# Side-chain swaps in a nanobody against a DUF3135 protein

The target was a DUF3135 domain-containing protein from Burkholderiales, and the sequence used may represent just one domain of it. The site lay mostly on helices that mix charged and hydrophobic side chains, with further residues from loops, including a stretch near the N-terminus.

Target sequence: MLTGLYARWTGQKPDPERMAYRLEDIRLAMLDMLGEEGARQHPQVARRIRFGGDAQALWYARADLMAALANASGERSARERTESLSVLFDGMLPKGLMSRPTTLRS

Starting nanobody (VHH): QVQLVESGGGLVQPGGSLRLSCAASGFTLVNYIMTWVRQAPGKGPEWIAVIAFGGTTKRTDSTKGRFTISRDNAKNTLYLQMTSLKPEDTALYYCAKVGGWDPASVYRGPGTQVTVSS

Predicted complex (target, then binder):
Amino acid sequence: MLTGLYARWTGQKPDPERMAYRLEDIRLAMLDMLGEEGARQHPQVARRIRFGGDAQALWYARADLMAALANASGERSARERTESLSVLFDGMLPKGLMSRPTTLRS
Amino acid sequence: QVQLVESGGGLVQPGGSLRLSCAASGFTLVNYIMTWVRQAPGKGPEWIAVIAFGGTTKRTDSTKGRFTISRDNAKNTLYLQMTSLKPEDTALYYCAKVGGWDPASVYRGPGTQVTVSS
């Protein structure tokens, strides 16, 4: 379950003990974005995602993921997916880490 | 411009089925996490299901597996297949695009009404 999205839609306040579920949701979304073919072509990116220990590790891995996707499906598609993915990190990162937008205003 | 238009709602008897559609324009649906949400009268919004980039789906336990999210990337359209409908499923159903610079901002359509009544 994408716990961060659920809280946003339901108005429920974040549950600190659910942080592990949020991390796993992010990891699943990133592996899903890379896909089986992407993981075969970029095994080090897949390993960074699988073994990332916290939200910040996965946040940094998203740059590698974006680069892999840009090579496979083009920069615009990679940017849009990164934009959607980045929303899942809301409230999980040190303040200011997300101050550099990864997406254009829509 | 981003636009989402839901359809396929209506009046249905208990036990019936409906397929809701969400036609997307102004963005490529497969590049965004997409979700279905419902809101019954007097209740807050309840997420129903989500579909991610590679087609992985998750759904709320509260519908007991009766609702399935899917998409057709060629038509840029999201679907919610609803079966075994019950009166408590009566609600406004809308789809939503997850993404954008403002994390508090969620793009959604006006919704399609589903009413389950004999």
């Amino acid at each position: 379950m994408l716990t961060g999205l659920y809280a946003r839609w339901t108005g429920q306040k974040p549950d600190p003990e659910r942080m592990a579920y949020r991390l796993e949701d992010i990891r699943l979304a990133m592996l899903d974005m890379l896909g089986e073919e992407g993981a075969r072509q970029h095994p080090q990116v897949a390993r960074r995602i699988r073994f990332g220990g916290d939200a910040q590790a996965l946040w940094y891995a998203r740059a590698d993921l974006m680069a892999a996707l840009a090579n496979a499906s083009g920069e615009r598609s990679a940017r849009e997916r990164t934009e959607s993915l980045s929303v899942l990190f809301d409230g999980m990162l040190p303040k200011g880490l997300m101050s550099r937008p990864t997406t254009l205003r829509s | 411009q981003v636009q989402l238009v839901e359809s396929g709602g209506g009046l249905v008897q208990p036990g019936g089925s409906l397929r809701l559609s969400c036609a997307a324009s102004g963005f490529t649906l497969v590049n965004y996490i997409m979700t279905w949400v419902r809101q019954a009268p007097g209740k807050g919004p309840e997420w129903i299901a989500v579909i991610a980039f590679g087609g992985t789906t998750k759904r709320t336990d509260s519908t007991k597996g009766r609702f399935t999210i899917s998409r057709d990337n060629a038509k840029n359209t999201l679907y919610l297949q609803m079966t075994s409908l019950k009166p408590e499923d009566t609600a406004l159903y809308y789809c939503a695009k997850v993404g954008g610079w403002d994390p508090a901002s969620v793009y959604r359509g006006p919704g399609t009404q589903v009413t389950v009544s004999s």

All structures and binding effects described here were inferred by computation, not observed in experiments. Residues are numbered sequentially along each chain, without an antibody numbering scheme. Each swap was made in the current lead, the best nanobody up to that point, beginning with the starting design.

## 1. Thr56Tyr

Predicted affinity decreased sharply with Thr56Tyr in CDR2. The threonine had rested against target Leu28 and Asp32, hydrogen-bonding to the aspartate through both its backbone and its hydroxyl. The variant could not be placed reliably on the target. Tyrosine carries its hydroxyl much farther from the backbone and probably could not reproduce that compact arrangement.

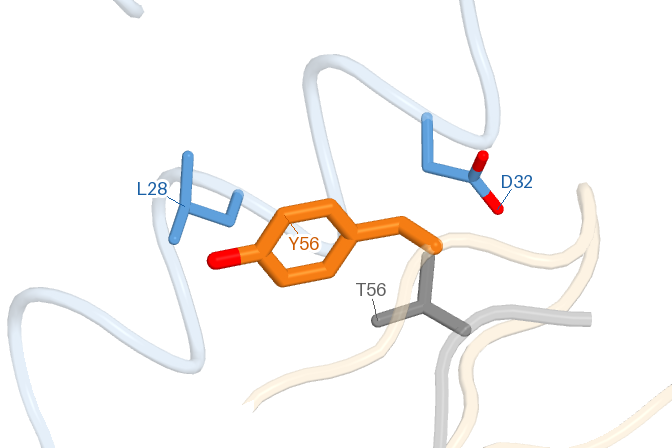
Thr56Tyr, with the old side chain in gray, the new one in orange, and target Leu28 and Asp32 in blue. Dashes in these pictures mark polar contacts in a single prediction; the description keeps to bonds found in a majority of the models.

## 2. Phe53Met

Phe53Met, also in CDR2, gave a far poorer predicted binder. The phenylalanine had nestled among target Ala29, Met33, Arg81, Ser84 and Leu85, with its backbone bonded to target Asp32. No dependable binding mode emerged for methionine, which is hydrophobic too but may lack the rigid shape this hollow suits.

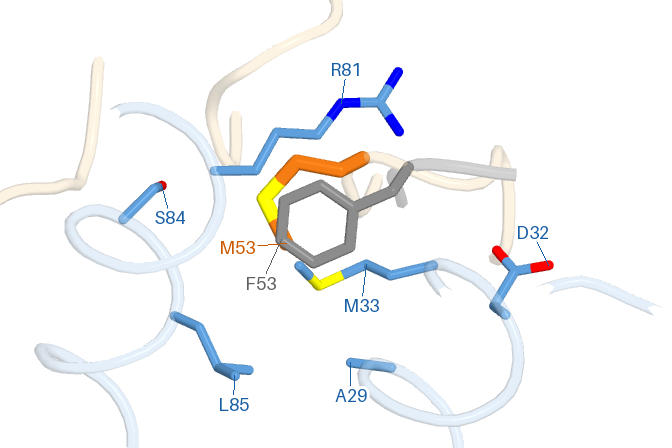
Phe53Met among target Ala29, Asp32, Met33, Arg81, Ser84 and Leu85.

## 3. Ala104Tyr

The CDR3 swap Ala104Tyr left predicted affinity about the same and was not kept. Tyrosine preserved the backbone hydrogen bond to target Arg8, and it also lay against target Met98 and bonded to its backbone. Losses elsewhere may have offset this: binder Asn31 stopped packing against target Glu80, and binder Tyr32 lost its hydrogen bond to target Glu83.

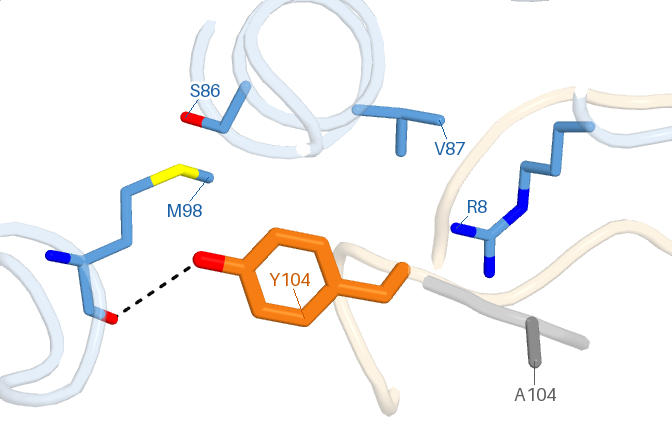
Ala104Tyr near target Arg8, Ser86, Val87 and Met98, with the old binder laid onto the new pose.

## 4. Gly99Asp

With Gly99Asp in CDR3, predicted affinity decreased. The glycine had only grazed target Ser84 and Val87, and the variant's placement was too uncertain to interpret. A carboxylate beside a hydrophobic valine might have paid a price for shedding water.

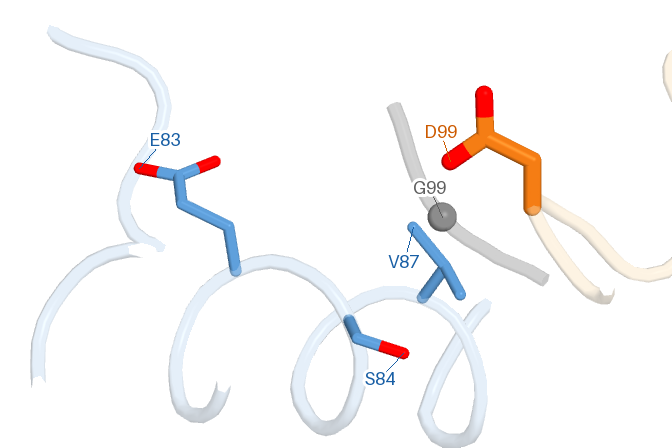
Gly99Asp beside target Glu83, Ser84 and Val87.

## 5. Ala96Leu

Ala96Leu made neither a better nor a poorer predicted binder, so the current lead stood. At the base of CDR3, both side chains contacted target Trp9. The nanobody shifted, and its Pro45 gained a backbone hydrogen bond to target Tyr6 and contact with target Thr10, with no evident net benefit.

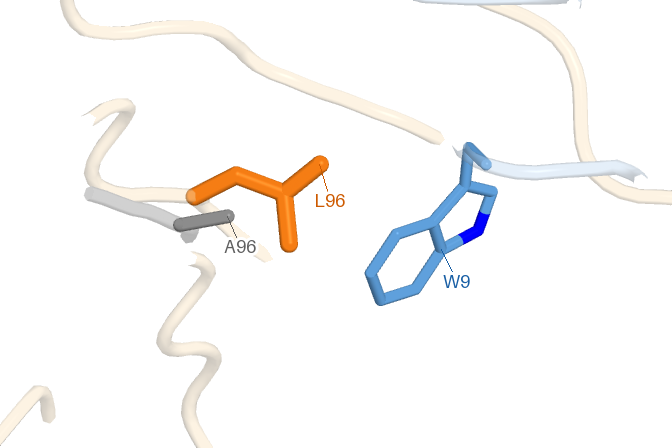
Ala96Leu next to target Trp9.

## 6. Asn31Arg

In CDR1, Asn31Arg produced a poorer predicted binder. The asparagine had fitted against target Ser77, Glu80 and Arg81 and hydrogen-bonded to each. Arginine could in principle pair with the glutamate, but no convincing complex resulted. It was probably too long for this close polar network, and its charge may have been unwelcome near target Arg81.

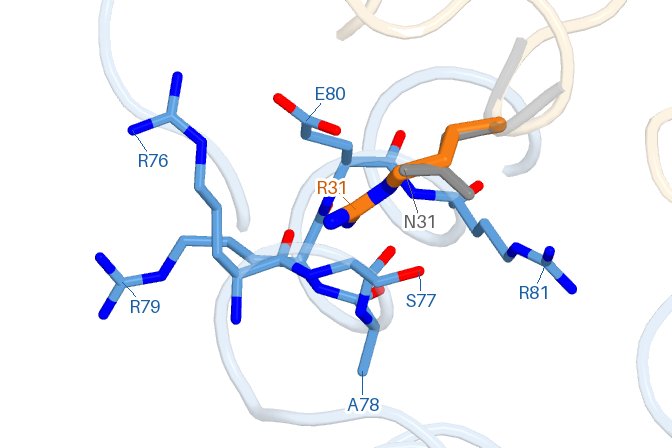
Asn31Arg near target Ser77, Glu80 and Arg81, with the variant laid onto the earlier design's pose.

## 7. Val98Ala

Val98Ala caused a large decrease in predicted affinity. This CDR3 valine had touched target Leu5 and Val87 while its backbone bonded to target Ser84. With alanine, the nanobody had no well-defined position on the target, suggesting that hydrophobic bulk here helped to seat the loop.

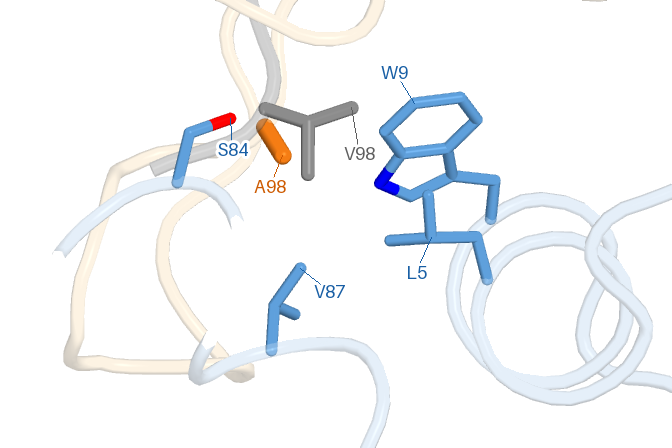
Val98Ala with target Leu5, Trp9, Ser84 and Val87.

## 8. Tyr32Met

The Tyr32Met design was a much poorer predicted binder. The CDR1 tyrosine had lain along target Glu80, Glu83 and Ser84, forming a hydrogen bond to that Glu83. Methionine offers neither a flat ring nor a hydroxyl, and either loss could have mattered; the modelled complex was too uncertain to tell which.

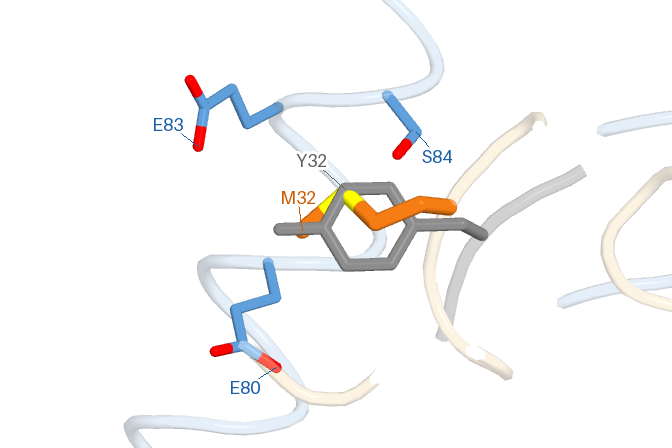
Tyr32Met alongside target Glu80, Glu83 and Ser84.

## 9. Phe53Gln

Predicted affinity decreased steeply with Phe53Gln. As with methionine, no trustworthy arrangement was found once the ring was gone. A flexible, polar amide was presumably a poor match for the nonpolar surface that target Ala29, Met33 and Leu85 had presented to phenylalanine.

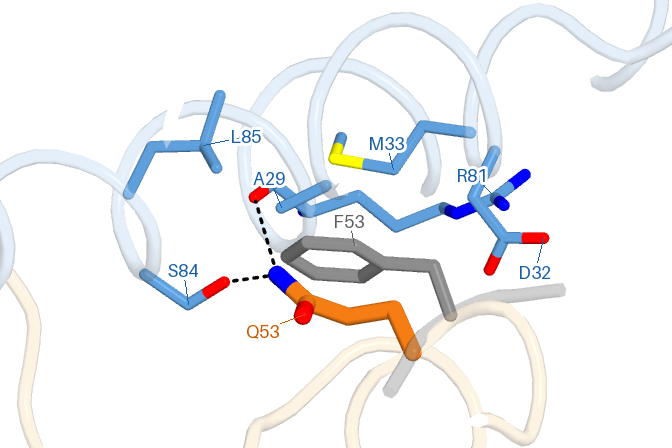
Phe53Gln surrounded by target Ala29, Asp32, Met33, Arg81, Ser84 and Leu85.

## 10. Val98Ile

Val98Ile increased predicted affinity, and this design became the current lead. The nanobody shifted, and isoleucine met target Trp9 in place of valine's contacts with target Leu5, Ser84 and Val87. Binder Trp101 now leaned on target Leu88 and hydrogen-bonded to its backbone, while binder Trp47 left target Tyr6. Together with the alanine result, this suggested a preference for a larger aliphatic residue, perhaps because it reseated CDR3.

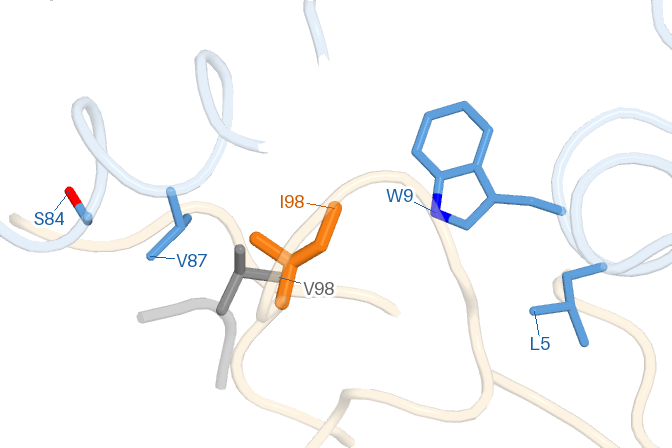
Val98Ile with target Leu5, Trp9, Ser84 and Val87.

## 11. Gly99Leu

Gly99Leu gave a better predicted binder and was carried forward with Val98Ile. Like glycine, the leucine merely brushed target Val87, so direct packing did not explain the gain. Elsewhere, the backbones of binder Gly100 and Asp102 bonded to target Arg8 and binder Lys58 reached target Leu2, although binder Ile98 parted from target Trp9. Replacing a flexible glycine may have favored a useful loop conformation.

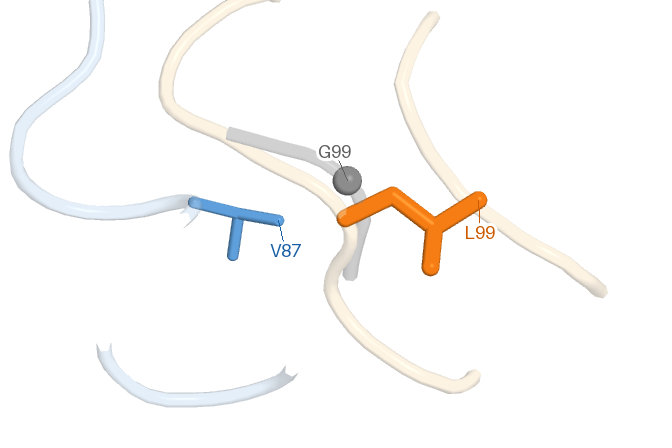
Gly99Leu beside target Val87.

## 12. Phe27Asp

Phe27Asp in CDR1 decreased predicted affinity greatly. The phenylalanine had made only glancing contact with target Arg76 and Glu80, but aspartate put a negative charge close to that glutamate. Binder Thr28 lost its hydrogen bonds to target Glu80, and binder Tyr32 switched its bond from target Glu83 to Glu80. Repulsion probably disturbed the loop, outweighing a contact gained between binder Phe53 and target Leu85.

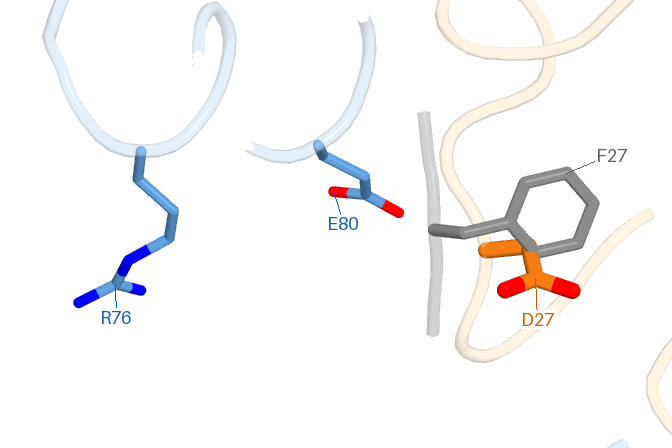
Phe27Asp near target Arg76 and Glu80.

## 13. Val106Ile

The nanobody was a poorer predicted binder with Val106Ile in CDR3. In the current lead, the valine skimmed target Arg8 and Trp9, whereas isoleucine made no consistent contact. Binder Pro103 gained packing with target Trp9, but the backbones of binder Gly100, Asp102 and Pro103 all let go of target Arg8, a plausible source of the decrease.

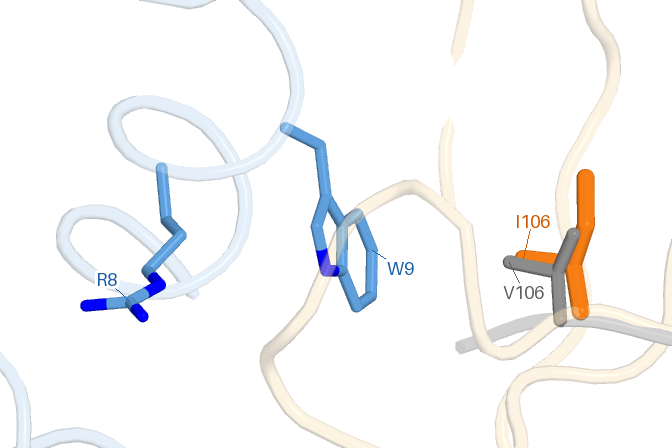
Val106Ile near target Arg8 and Trp9.

## 14. Asn31Val

A large decrease in predicted affinity followed Asn31Val. The asparagine had been hydrogen-bonding to target Ser77 and Glu80, lying against Glu80 and Arg81, and bonding through its backbone to target Ser84. Valine's side chain cannot form hydrogen bonds, and the variant did not dock convincingly. With arginine also poorer, the position appeared to need a residue both short and polar.

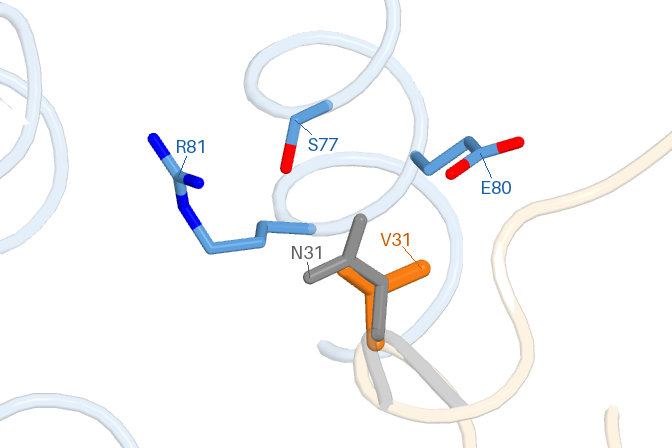
Asn31Val near target Ser77, Glu80 and Arg81, with the variant superposed on the earlier design's pose.

## 15. Leu99Asp

Leu99Asp yielded a far poorer predicted binder. Although the leucine had only marginal contact with target Val87, replacing it left the complex ill-defined. Aspartate had now fared worse than both glycine and leucine, which pointed to the charge being unsuitable, either beside the target or within the loop.

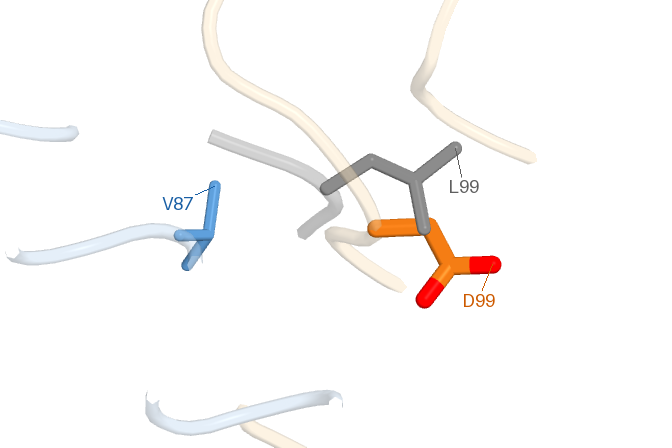
Leu99Asp next to target Val87.

## 16. Phe53Val

Predicted affinity decreased with Phe53Val. Valine kept the backbone bond to target Asp32 and the contact with target Met33, and touched target Arg81, but missed target Ala29 and Ser84. Other contacts rearranged, with binder Ile33 losing target Leu88 and the binder Thr56 backbone gaining a bond to target Asp32. The smaller side chain seemed to fill the hollow only partly.

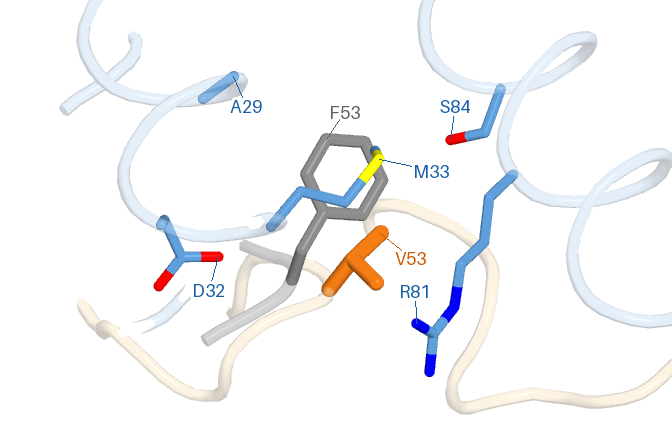
Phe53Val among target Ala29, Asp32, Met33, Arg81 and Ser84.

## 17. Leu99Ile

Leu99Ile made a poorer predicted binder. Both isomers scarcely reached target Val87, and the differences lay elsewhere. Binder Lys58, Gly100 and Trp101 lost contacts with target Leu2, Arg8 and Ile26, respectively, while binder Trp47 and Ile98 picked up target Thr10 and Trp9. Hydrophobicity alone was evidently not enough, and isoleucine's branch next to the backbone may have altered the loop's shape.

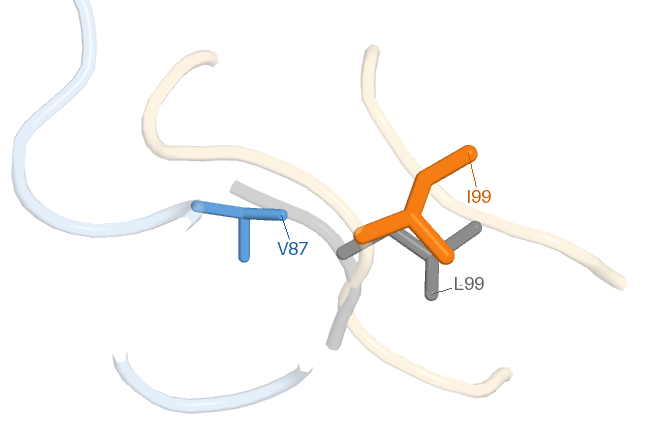
Leu99Ile beside target Val87.

## 18. Ala52Phe

Predicted affinity increased with Ala52Phe in CDR2, which joined Val98Ile + Gly99Leu in the current lead. Alanine had hardly met target Asp32, whereas the ring spread across target Leu5, Leu28, Ala29 and Asp32. The backbones of binder Gly55 and Thr56 gained hydrogen bonds to that aspartate, and binder Lys58 formed a salt bridge with target Asp25.

In exchange, binder Thr56 left target Met1, and binder Gly100 and Trp101 lost backbone bonds to target Arg8. Covering the hydrophobic patch and tightening the polar contacts around it probably outweighed those losses.

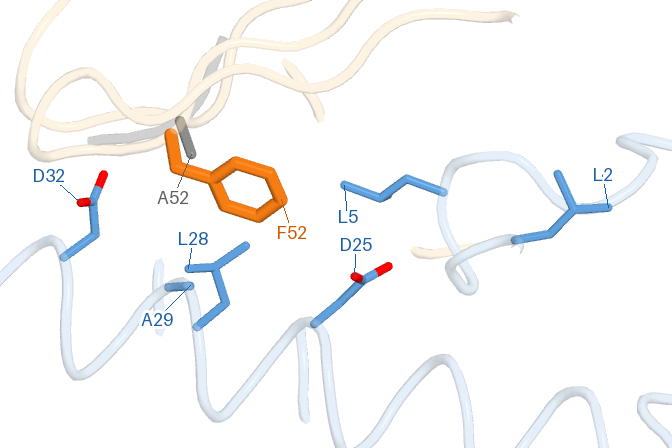
Ala52Phe with target Leu2, Leu5, Asp25, Leu28, Ala29 and Asp32.

## 19. Gly26Tyr

Predicted affinity was essentially unchanged by Gly26Tyr in CDR1, and the swap was not retained. Either residue bonded to target Arg76 through its backbone, an interaction that needs no side chain. The ring added no contact, and binder Trp101 lost its packing against target Leu5.

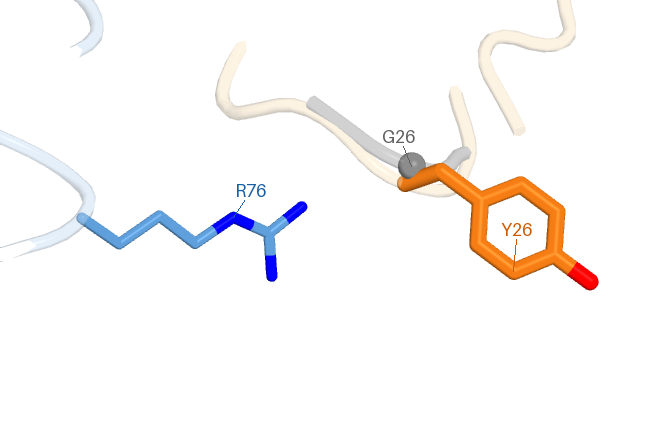
Gly26Tyr next to target Arg76.

## The final design

The best design overall was Ala52Phe + Val98Ile + Gly99Leu. It was a far better predicted binder than the starting nanobody, and its interface was modelled with confidence.

Final nanobody: QVQLVESGGGLVQPGGSLRLSCAASGFTLVNYIMTWVRQAPGKGPEWIAVIFFGGTTKRTDSTKGRFTISRDNAKNTLYLQMTSLKPEDTALYYCAKILGWDPASVYRGPGTQVTVSS

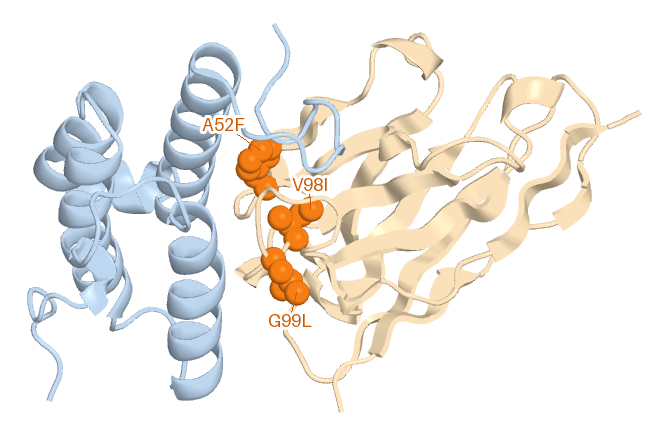
The whole final complex, with the target in pale blue, the binder in pale orange, and the side chains changed by Ala52Phe + Val98Ile + Gly99Leu as orange spheres.

## What this target wants from a binder

In CDR2, the predictions favored neighboring aromatic rings: binder Phe52 over target Leu5, Leu28 and Ala29, and binder Phe53 against target Ala29, Met33 and Ser84. Beside them, the binder backbone from residues 53 to 56 and the small hydroxyl side chain of Thr56 held target Asp32, while binder Lys58 paired with target Asp25.

In CDR1, they favored uncharged hydrogen-bonding side chains, with binder Thr28, Asn31 and Tyr32 facing the helix that bears target Ser77, Glu80 and Glu83.

In CDR3, they favored isoleucine at 98 and leucine at 99. Neither made substantial target contact in the final complex, so their role was probably to shape the loop. The broad contact came from binder Trp101, which lay against target residues including Leu5, Ile26 and Leu88, though it was never swapped. Binder Val37, Pro103 and Val106 gave target Trp9 a nonpolar surface.

The predictions argued against aspartate at binder positions 27 and 99, against giving up the rings at 32 and 53 or the short amide at 31, and against shrinking residue 98 or putting a bulky ring at 56. Even the conservative Leu99Ile and Val106Ile decreased predicted affinity. Larger side chains at binder positions 26, 96 and 104 were tolerated but brought no predicted gain.